Antibody mutations against a DUF2249 domain-containing protein

The target is a DUF2249 domain-containing protein from Actinomycetes: MLESGVARTDLDVRGLPRERRHALITAAVDALVPGEGFVLANDHDPVHLRTLLAERYPGQLTWEYLAEGPALWRVMIGRQACC

The starting antibody Fv, with its heavy and light chains each numbered sequentially: VH: QVQLVQSGAEVKKPGESLKISCKGSGYDFDFLFVGWVRQKPGKGLEWVGIILITIGIKRYSPSFQGLVTFSADKSSSTAYLQWSSLQASDTAIYYCARGLIYTIDNITWVWGQGTTVTVSS VL: QSVLTQPPSASGTPGQRVTISCSGGSSIIGRRNVNWYQQLPATAPKLLIYNNNKRASGVSDRFSGSKSGTSASLAISGLQSVDEADYFCAAQKGVFSPVLFGGGTKLTVL

Backbone model:
């Protein structure tokens, strides 16, 4: 359970192999209940991941860039609060 | 490689509180998912639940909901399992395990050495 | 009481092949990946087989796993006295779903 709907600490995947990044991030998104979210910290724009997640949760996720490189990309990924 | 080191054996009386620890050491980007498992004397394994240390998501097995609390200290790579009031039926070995996720379909667990908790009068 | 059913015991002599079953029906086994763990006396469980049939790193090729729509199986060929242990199947759908454990099988090497 998240304390306030959005996790206070970034999920920082810089340093993980790409395959493990996608699996970890997908698992974290799968764990969100509606209204929850977290910030992903990545070393590049995660456009492929965004596509994969959008296919997995059509119309159910929010995606907001908080930082756009060049070394640090931060994206708020949220589960929409209602059906 | 990440090693999991659990806190030492505990001997307690009914009604006492307890907090046991599970510390990851070494390179631990994969030490983000910590599962807890109970094994009562002479019995099999029971899933207690899981915490994602980094962002604080917790899920308890239904039979443990309300009986234990998970917590973590991200700066020390340590997860905790806590009881507010122990009962004799809590006597068991408690394992922590870190989740290794290579792909969405390949989830495995690497186990700590266990913490023996004995609760008796 | 376990959702996954294993025989409580199994036995064999050195050199034989032994199989240990793990039954849960199609709604349980058919929807989950199965792992197998070895627990030697007074030690933590050790992963043998993951994702139904894949051996973990460092695990002897004498160990193999398989899964049907209703059950999973662990096979140990060329049985050795060091294989005497408890063996547990475990099934999980996703990392945040509960791990379902079998009741365990005590393997005795005669």
């Amino acid at each position: 359970m998240l304390e306030s709907g959005v996790a206070r600490t970034d999920l920082d995947v810089r340093g993980l192999p790409r395959e493990r990044r996608h699996a970890l991030i997908t698992a974290a998104v799968d764990a969100l209940v509606p209204g929850e979210g977290f910030v992903l910290a990545n070393d590049h724009d995660p456009v492929h991941l965004r596509t994969l997640l959008a296919e997995r949760y059509p119309g159910q996720l929010t995606w907001e860039y908080l930082a756009e490189g060049p070394a640090l990309w931060r994206v708020m990924i949220g589960r929409q609060a209602c059906c | 490689q990440v090693q999991l080191v659990q806190s030492g054996a505990e001997v307690k009386k009914p009604g006492e509180s307890l907090k046991i620890s599970c510390k990851g050491s070494g390179y631990d980007f994969d030490f983000l998912f910590v599962g807890w498992v109970r094994q009562k004397p002479g019995k099999g394994l029971e899933w207690v639940g899981i915490i994602l240390i980094t962002i604080g998501i917790k899920r308890y097995s239904p039979s443990f909901q309300g009986l234990v609390t998970f917590s973590a200290d991200k700066s020390s790579s340590t997860a905790y399992l806590q009881w507010s009031s122990l009962q004799a039926s809590d006597t068991a070995i408690y394992y922590c395990a870190r989740g290794l996720i290579y792909t969405i379909d390949n989830i495995t667990w690497v186990w700590g050495q266990g913490t023996t908790v004995t609760v008796s009068s | 009481q376990s959702v996954l059913t294993q025989p409580p015991s199994a036995s064999g002599t050195p050199g034989q092949r032994v199989t240990i079953s793990c039954s849960g029906g199609s709604s349980i086994i058919g929807r989950r990946n199965v792992n197998w763990y070895q627990q030697l006396p007074a030690t933590a469980p050790k992963l043998l087989i993951y994702n139904n049939n894949k051996r973990a790193s460092g695990v002897s090729d004498r160990f193999s796993g398989s899964k049907s729509g209703t059950s999973a199986s662990l096979a140990i060929s060329g049985l050795q006295s060091v294989d005497e242990a408890d063996y547990f199947c475990a099934a999980q759908k996703g990392v945040f779903s509960p791990v379902l454990f079998g009741g365990g099988t005590k393997l005795t090497v005669l």

All structures and binding effects here are computed rather than measured, and they may be mistaken.

1. Heavy I101, in CDR-H3, rests against A23 on a target helix. Could I101L weaken the interaction with the target? Unlikely; it is predicted to strengthen it. Leucine keeps the contact with A23, and elsewhere heavy K58 gains a salt bridge to target E3. Leucine is just as hydrophobic as isoleucine but branches farther from the backbone, which may let it settle more comfortably against the helix. I101L is carried forward in the incumbent, the best design so far.

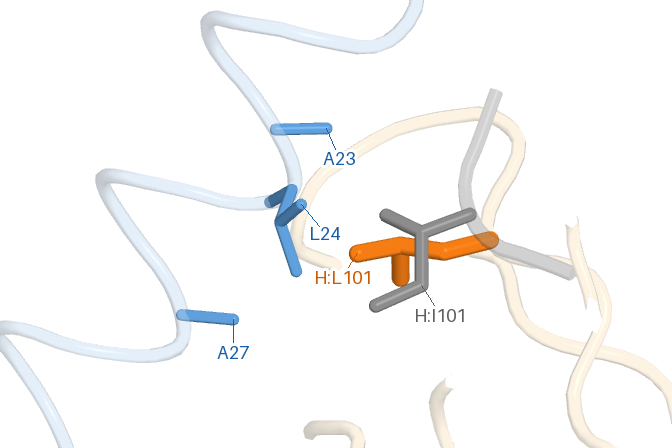
Heavy I101L beside target A23, L24 and A27, with the old side chain in gray, the new one in orange and the target's residues in blue. These views use one predicted model apiece and draw its polar contacts as dashes; the text goes by what most predictions agree on, which may be fewer bonds.

2. In CDR-H2, heavy K58 forms a backbone-to-backbone hydrogen bond with target M1 and the salt bridge with E3. Heavy R59 touches M1 and hydrogen-bonds to the backbone of target A31. True or false: with K58T and R59D, predicted binding falls below the incumbent's? True, and by a wide margin. The variant has no reliable modelled placement on the target. Replacing two positive side chains with a neutral and a negative one probably suits the acidic neighborhood of target E3 and E36 poorly, though the two effects cannot be separated. Both mutations are dropped.

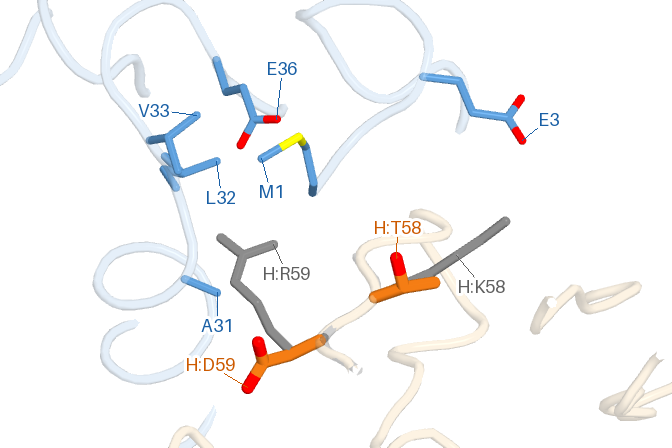
Heavy K58T and R59D, laid onto the earlier design's pose, near target M1, E3, A31 and E36.

3. Heavy I55, also in CDR-H2, nestles against the target's loop residues A7 and L11 and its strand residue F38. Does the I55L variant enhance binding? No, it is predicted to reduce it. Leucine still reaches L11 and F38 but loses A7. Nearby, heavy I57 lets go of target L2 and A28, and the backbone bond from heavy K58 to target M1 disappears. New contacts elsewhere, including heavy Y102 against target R20, evidently do not compensate. This patch seems sensitive to shape as well as hydrophobicity, and isoleucine stays.

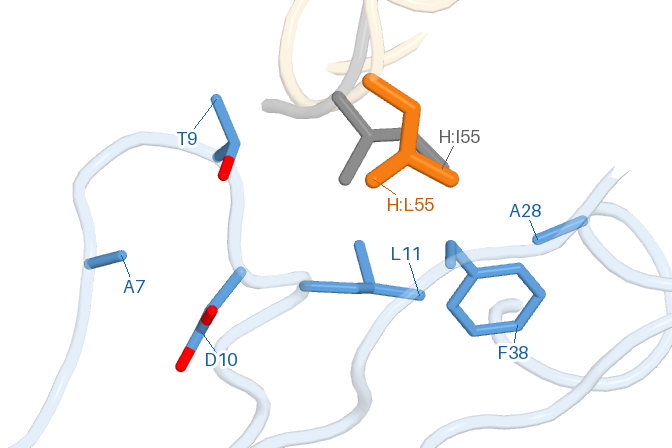
Heavy I55L among target A7, L11, A28 and F38.

4. Heavy I57, in CDR-H2, lies against target L2, A28 and A31, while heavy L101 meets target A23. Is predicted binding up, down or flat after I57T with L101F? Sharply down. The docking arrangement becomes too uncertain to read contacts from. Threonine brings a hydroxyl into a nonpolar patch, and phenylalanine may be too bulky for the space beside the helix. Either or both could be responsible, and neither is kept.

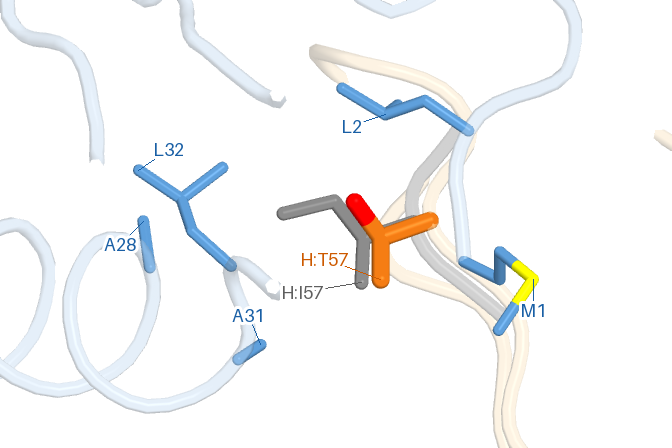
Heavy I57T, laid onto the earlier design's pose, near target L2, A28 and A31.

5. Heavy F29, in CDR-H1, leans on the target's loop residue L16, and heavy I57 again starts out against target L2, A28 and A31. What is the verdict on F29D with I57G: a help, a hindrance or neither? A hindrance to predicted binding. Aspartate finds no lasting partner, glycine only grazes A31, and the antibody shifts on the target. Heavy I55 trades target A7 and L11 for A28, and the backbone bond to target M1 is lost. Removing two hydrophobic side chains probably loosens the fit, though their shares of the loss are unknown. The incumbent stands.

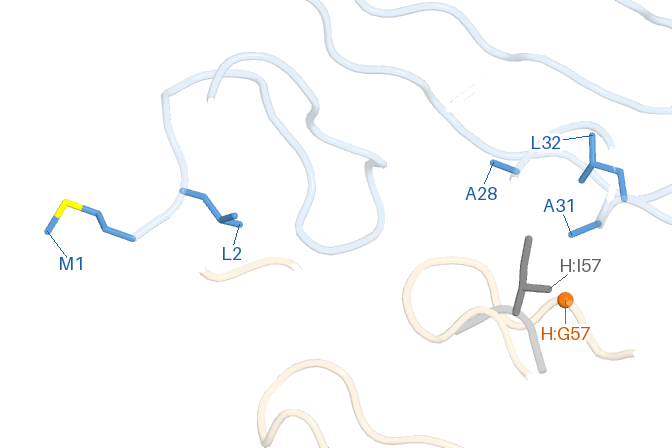
Heavy I57G with target L2, A28 and A31.

6. Heavy L101 sits against the methyl group of target A23. Does L101E help or hurt? It is expected to hurt, and no dependable bound arrangement emerges. Alanine's side chain offers a carboxylate nothing to pair with, so glutamate would probably give up surrounding water for little return. Together with trial 1, this suggests that the position wants a well-fitting nonpolar side chain. Leucine is retained.

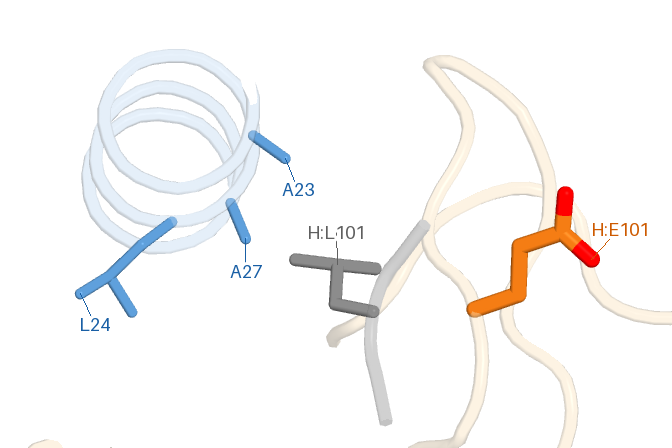
Heavy L101E beside target A23, L24 and A27.

7. Two CDR-H1 rings touch target leucines: heavy F29 meets L16, and heavy F33 meets L24 on the helix. Could F29Y with F33Q weaken the interaction? Yes, it is predicted to weaken it greatly. The variant cannot be placed on the target with confidence. Both mutations add polarity where the partner is a hydrocarbon, and glutamine also gives up the ring's broad surface. That is a plausible cause, but the pair does not show whether tyrosine alone would be tolerated. Both phenylalanines stay.

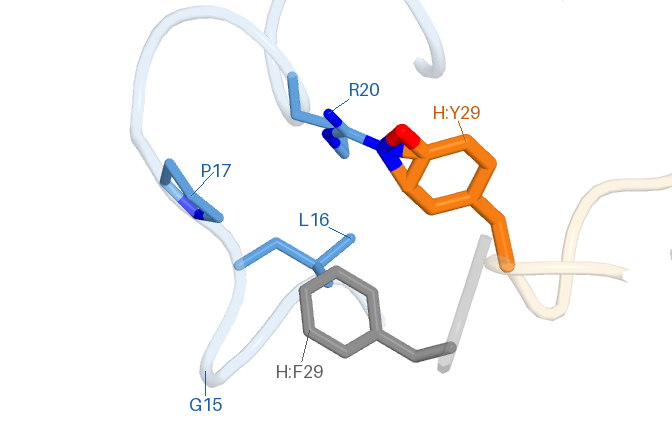
Heavy F29Y near target G15, L16, P17 and R20.

8. Heavy L32, in CDR-H1, spans target L16 and L24. True or false: with L32V, the antibody is expected to bind less well than the incumbent? True. Valine makes no consistent contact with the target, and heavy I55 and I57 also lose some of their packing. Heavy F33 gains target A27 and heavy R59 gains a salt bridge to target E36, apparently without making up the difference. Valine is one carbon shorter and probably cannot reach the target leucines, so the mutation is set aside.

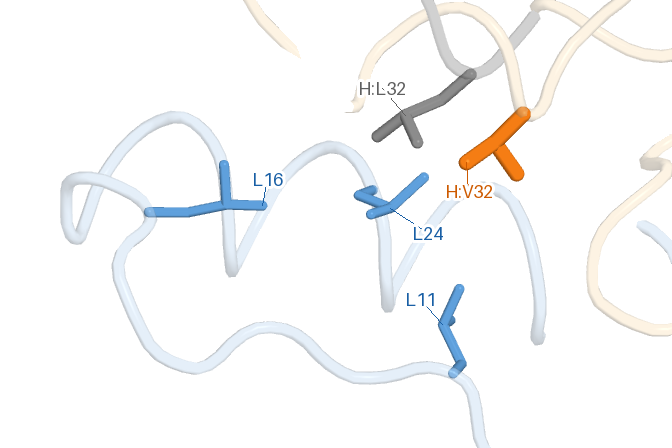
Heavy L32V with target L11, L16 and L24.

9. Light G94, in CDR-L3, has no side chain and no regular contact with the target. Does the G94R variant enhance binding? Yes, according to the prediction. Arginine lies along target D30 and forms a salt bridge with it, although it also comes near the like charge of target R56. Heavy I104 gains a contact with R56 as well. A long polar side chain seems to make use of a charged edge of the site that glycine leaves empty, though this trial cannot tell how much the charge itself matters. G94R joins I101L in the incumbent.

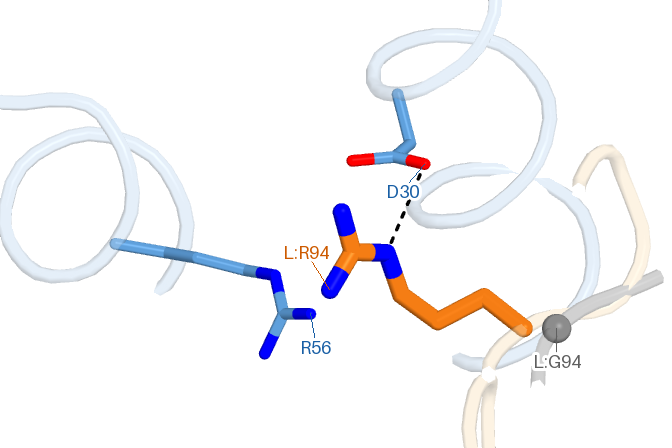
Light G94R beside target D30 and R56.

10. Light F96, in CDR-L3, covers A27 and A31, a turn apart on the target helix. Up, down or flat: where does predicted binding go after F96V? Down. Valine keeps A31 but loses A27. Heavy I57 also parts from target L2, and heavy K58 loses its backbone bond to target M1. Alanines leave a shallow surface that a broad ring probably covers better than a short branched side chain. Phenylalanine remains.

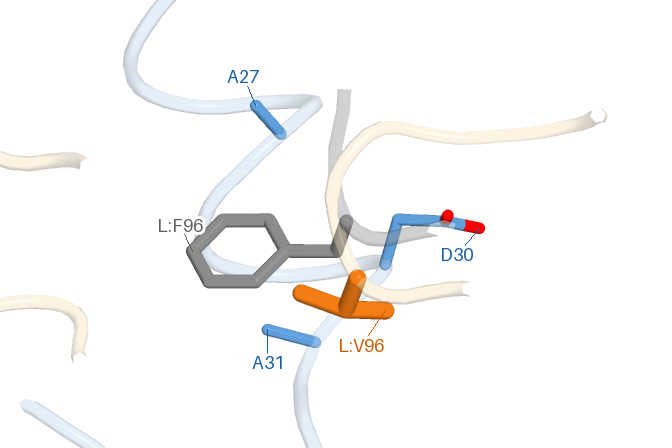
Light F96V near target A27, D30 and A31.

11. Light R94 pairs with target D30 while sitting close to target R56. Is R94Q a help, a hindrance or neither? Neither, really; predicted binding is about the same. Glutamine only brushes D30 and R56, and heavy I104 loses its contact with R56. Giving up the attraction to D30 may be offset by relief from the repulsion of R56. The salt bridge therefore looks dispensable, and the gain in trial 9 may owe something to simply replacing flexible glycine. With no advantage to switching, the incumbent keeps arginine.

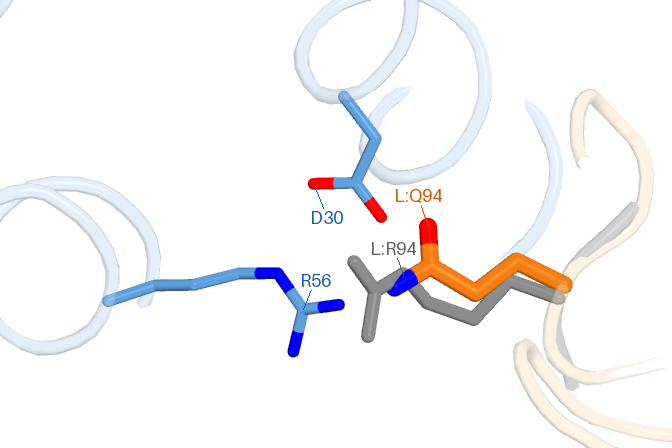
Light R94Q beside target D30 and R56.

12. Heavy F33 presses on target L24 and A27, while heavy T103, in CDR-H3, only skims target A23. Does F33W with T103V help or hurt? It hurts predicted binding badly. Tryptophan meets the same residues as phenylalanine, and valine still hardly reaches A23, so the local contacts do not explain the drop. The losses appear elsewhere: heavy F29 leaves target L16, and heavy I104 leaves target A27 and R56. The larger ring might prop the surfaces apart, or valine might alter the CDR-H3 loop. Neither mutation is carried forward.

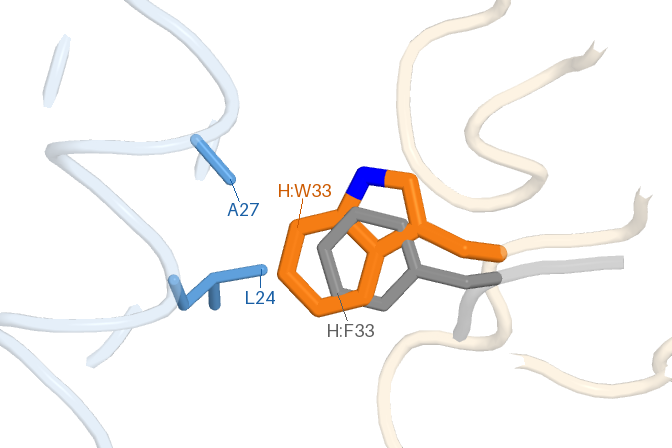
Heavy F33W against target L24 and A27.

13. Heavy R59 donates a hydrogen bond to the backbone of target A31, at the end of the helix. Could R59G weaken the interaction? Yes, it likely does in the prediction. Glycine has no stable contact with the target, and neighboring heavy K58 loses its backbone bond to target M1. Because this mutation comes alone, it supports a role for the arginine, which probably both ties down the helix end and steadies this stretch of CDR-H2. R59 is kept.

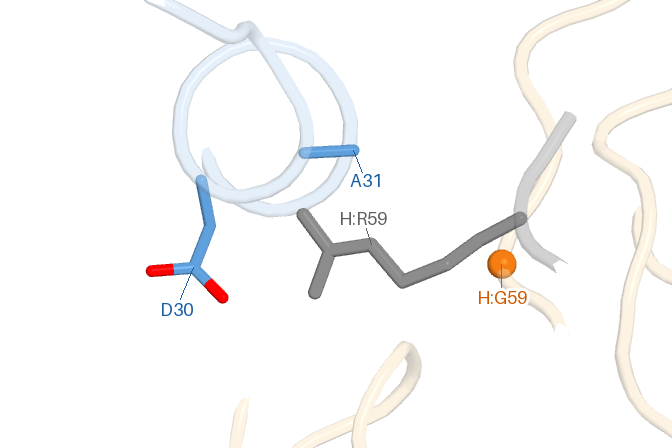
Heavy R59G near target D30 and A31.

14. Heavy L52, in CDR-H2, makes only glancing contact with target L24 and A28. Heavy I104, in CDR-H3, lies against target T26, A27, D30 and R56. True or false: with L52F and I104A, predicted binding is poorer than the incumbent's? False; it is better. Phenylalanine sits firmly on L24 and A28, while alanine retains only T26. Heavy L101 gains target L24, and heavy D105 forms a salt bridge with target R56, though it also approaches the like charge of target D30. The ring may fill a gap while the smaller alanine lets CDR-H3 settle closer, but neither mutation can be credited alone. Both enter the incumbent.

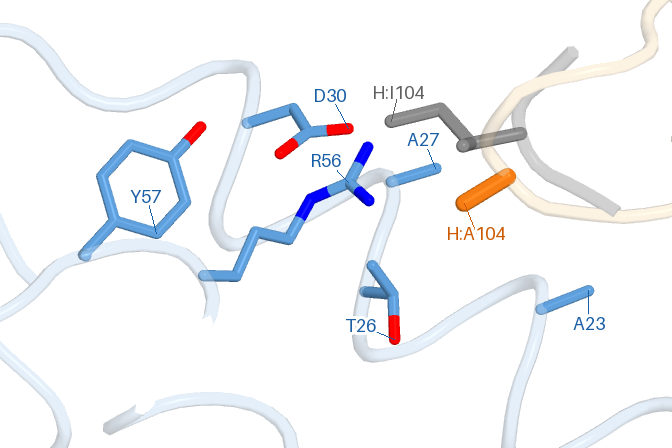
Heavy I104A among target T26, A27, D30 and R56.

15. Heavy I57 touches target L2 and A31, and heavy R59 now combines its bond to the A31 backbone with a salt bridge to target E36. Does the variant with I57Y and R59T enhance binding? No, it is predicted to reduce it severely. Tyrosine keeps A31 but loses L2, and threonine holds on to nothing. Light F96 gains target A27, but heavy I55 comes away from target A7, L11 and F38. Threonine is probably too short to replace arginine, and tyrosine may crowd the loop off its patch, though the trial cannot distinguish these effects. Both are dropped.

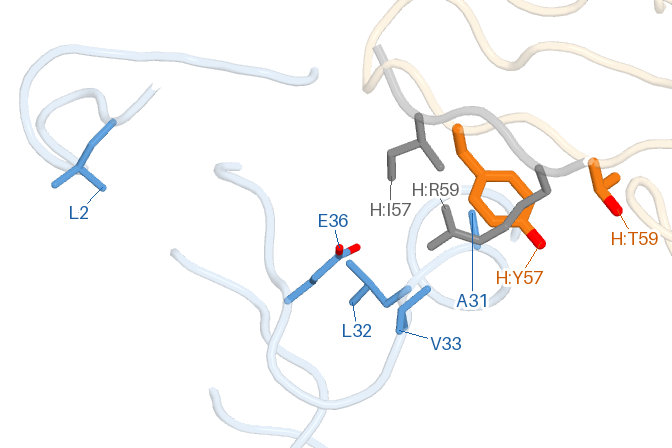
Heavy I57Y and R59T near target L2, A31 and E36.

The best design overall comes from trial 14 and carries heavy L52F, I101L and I104A with light G94R. Its predicted binding is far better than that of the starting antibody, and its modelled interface is moderately confident.

Its sequences are: VH: QVQLVQSGAEVKKPGESLKISCKGSGYDFDFLFVGWVRQKPGKGLEWVGIIFITIGIKRYSPSFQGLVTFSADKSSSTAYLQWSSLQASDTAIYYCARGLLYTADNITWVWGQGTTVTVSS VL: QSVLTQPPSASGTPGQRVTISCSGGSSIIGRRNVNWYQQLPATAPKLLIYNNNKRASGVSDRFSGSKSGTSASLAISGLQSVDEADYFCAAQKRVFSPVLFGGGTKLTVL

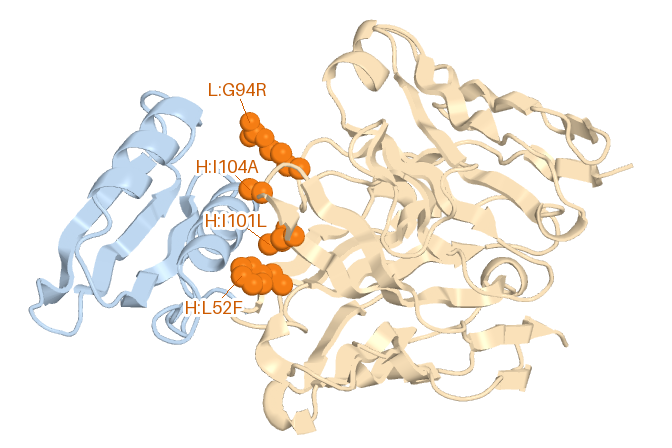
The whole final complex, with the target in pale blue, the antibody in pale orange and the side chains that differ from the start as orange spheres.

The predictions favor close nonpolar coverage of the target helix at A23, L24, A27, A28 and A31. That means leucine at heavy 101, phenylalanine at light 96, and a leucine at heavy 32 long enough to reach target L24. Phenylalanine at heavy 33 also belongs to this cover, as does phenylalanine at heavy 52, which is tested only together with alanine at heavy 104. Beside the helix, isoleucine at heavy 55 suits target A7, L11 and F38. Heavy F29 against target L16 and heavy I57 against target L2 and A31 also look worth keeping, although, like heavy F33, they are only ever changed in pairs.

Around this core, the predictions favor arginine at heavy 59, facing the target's A31 backbone and E36, and a long polar side chain at light 94, where arginine and glutamine do about equally well. Heavy D30 and D105 pair with target R20 and R56 in the final design, but neither is tested by mutation. The changes to avoid are charge against the nonpolar helix face, shorter side chains at heavy 32, heavy 59 or light 96, and even the modest reshaping of heavy 55 to leucine. Extra bulk looks most promising where an existing side chain falls short of the target.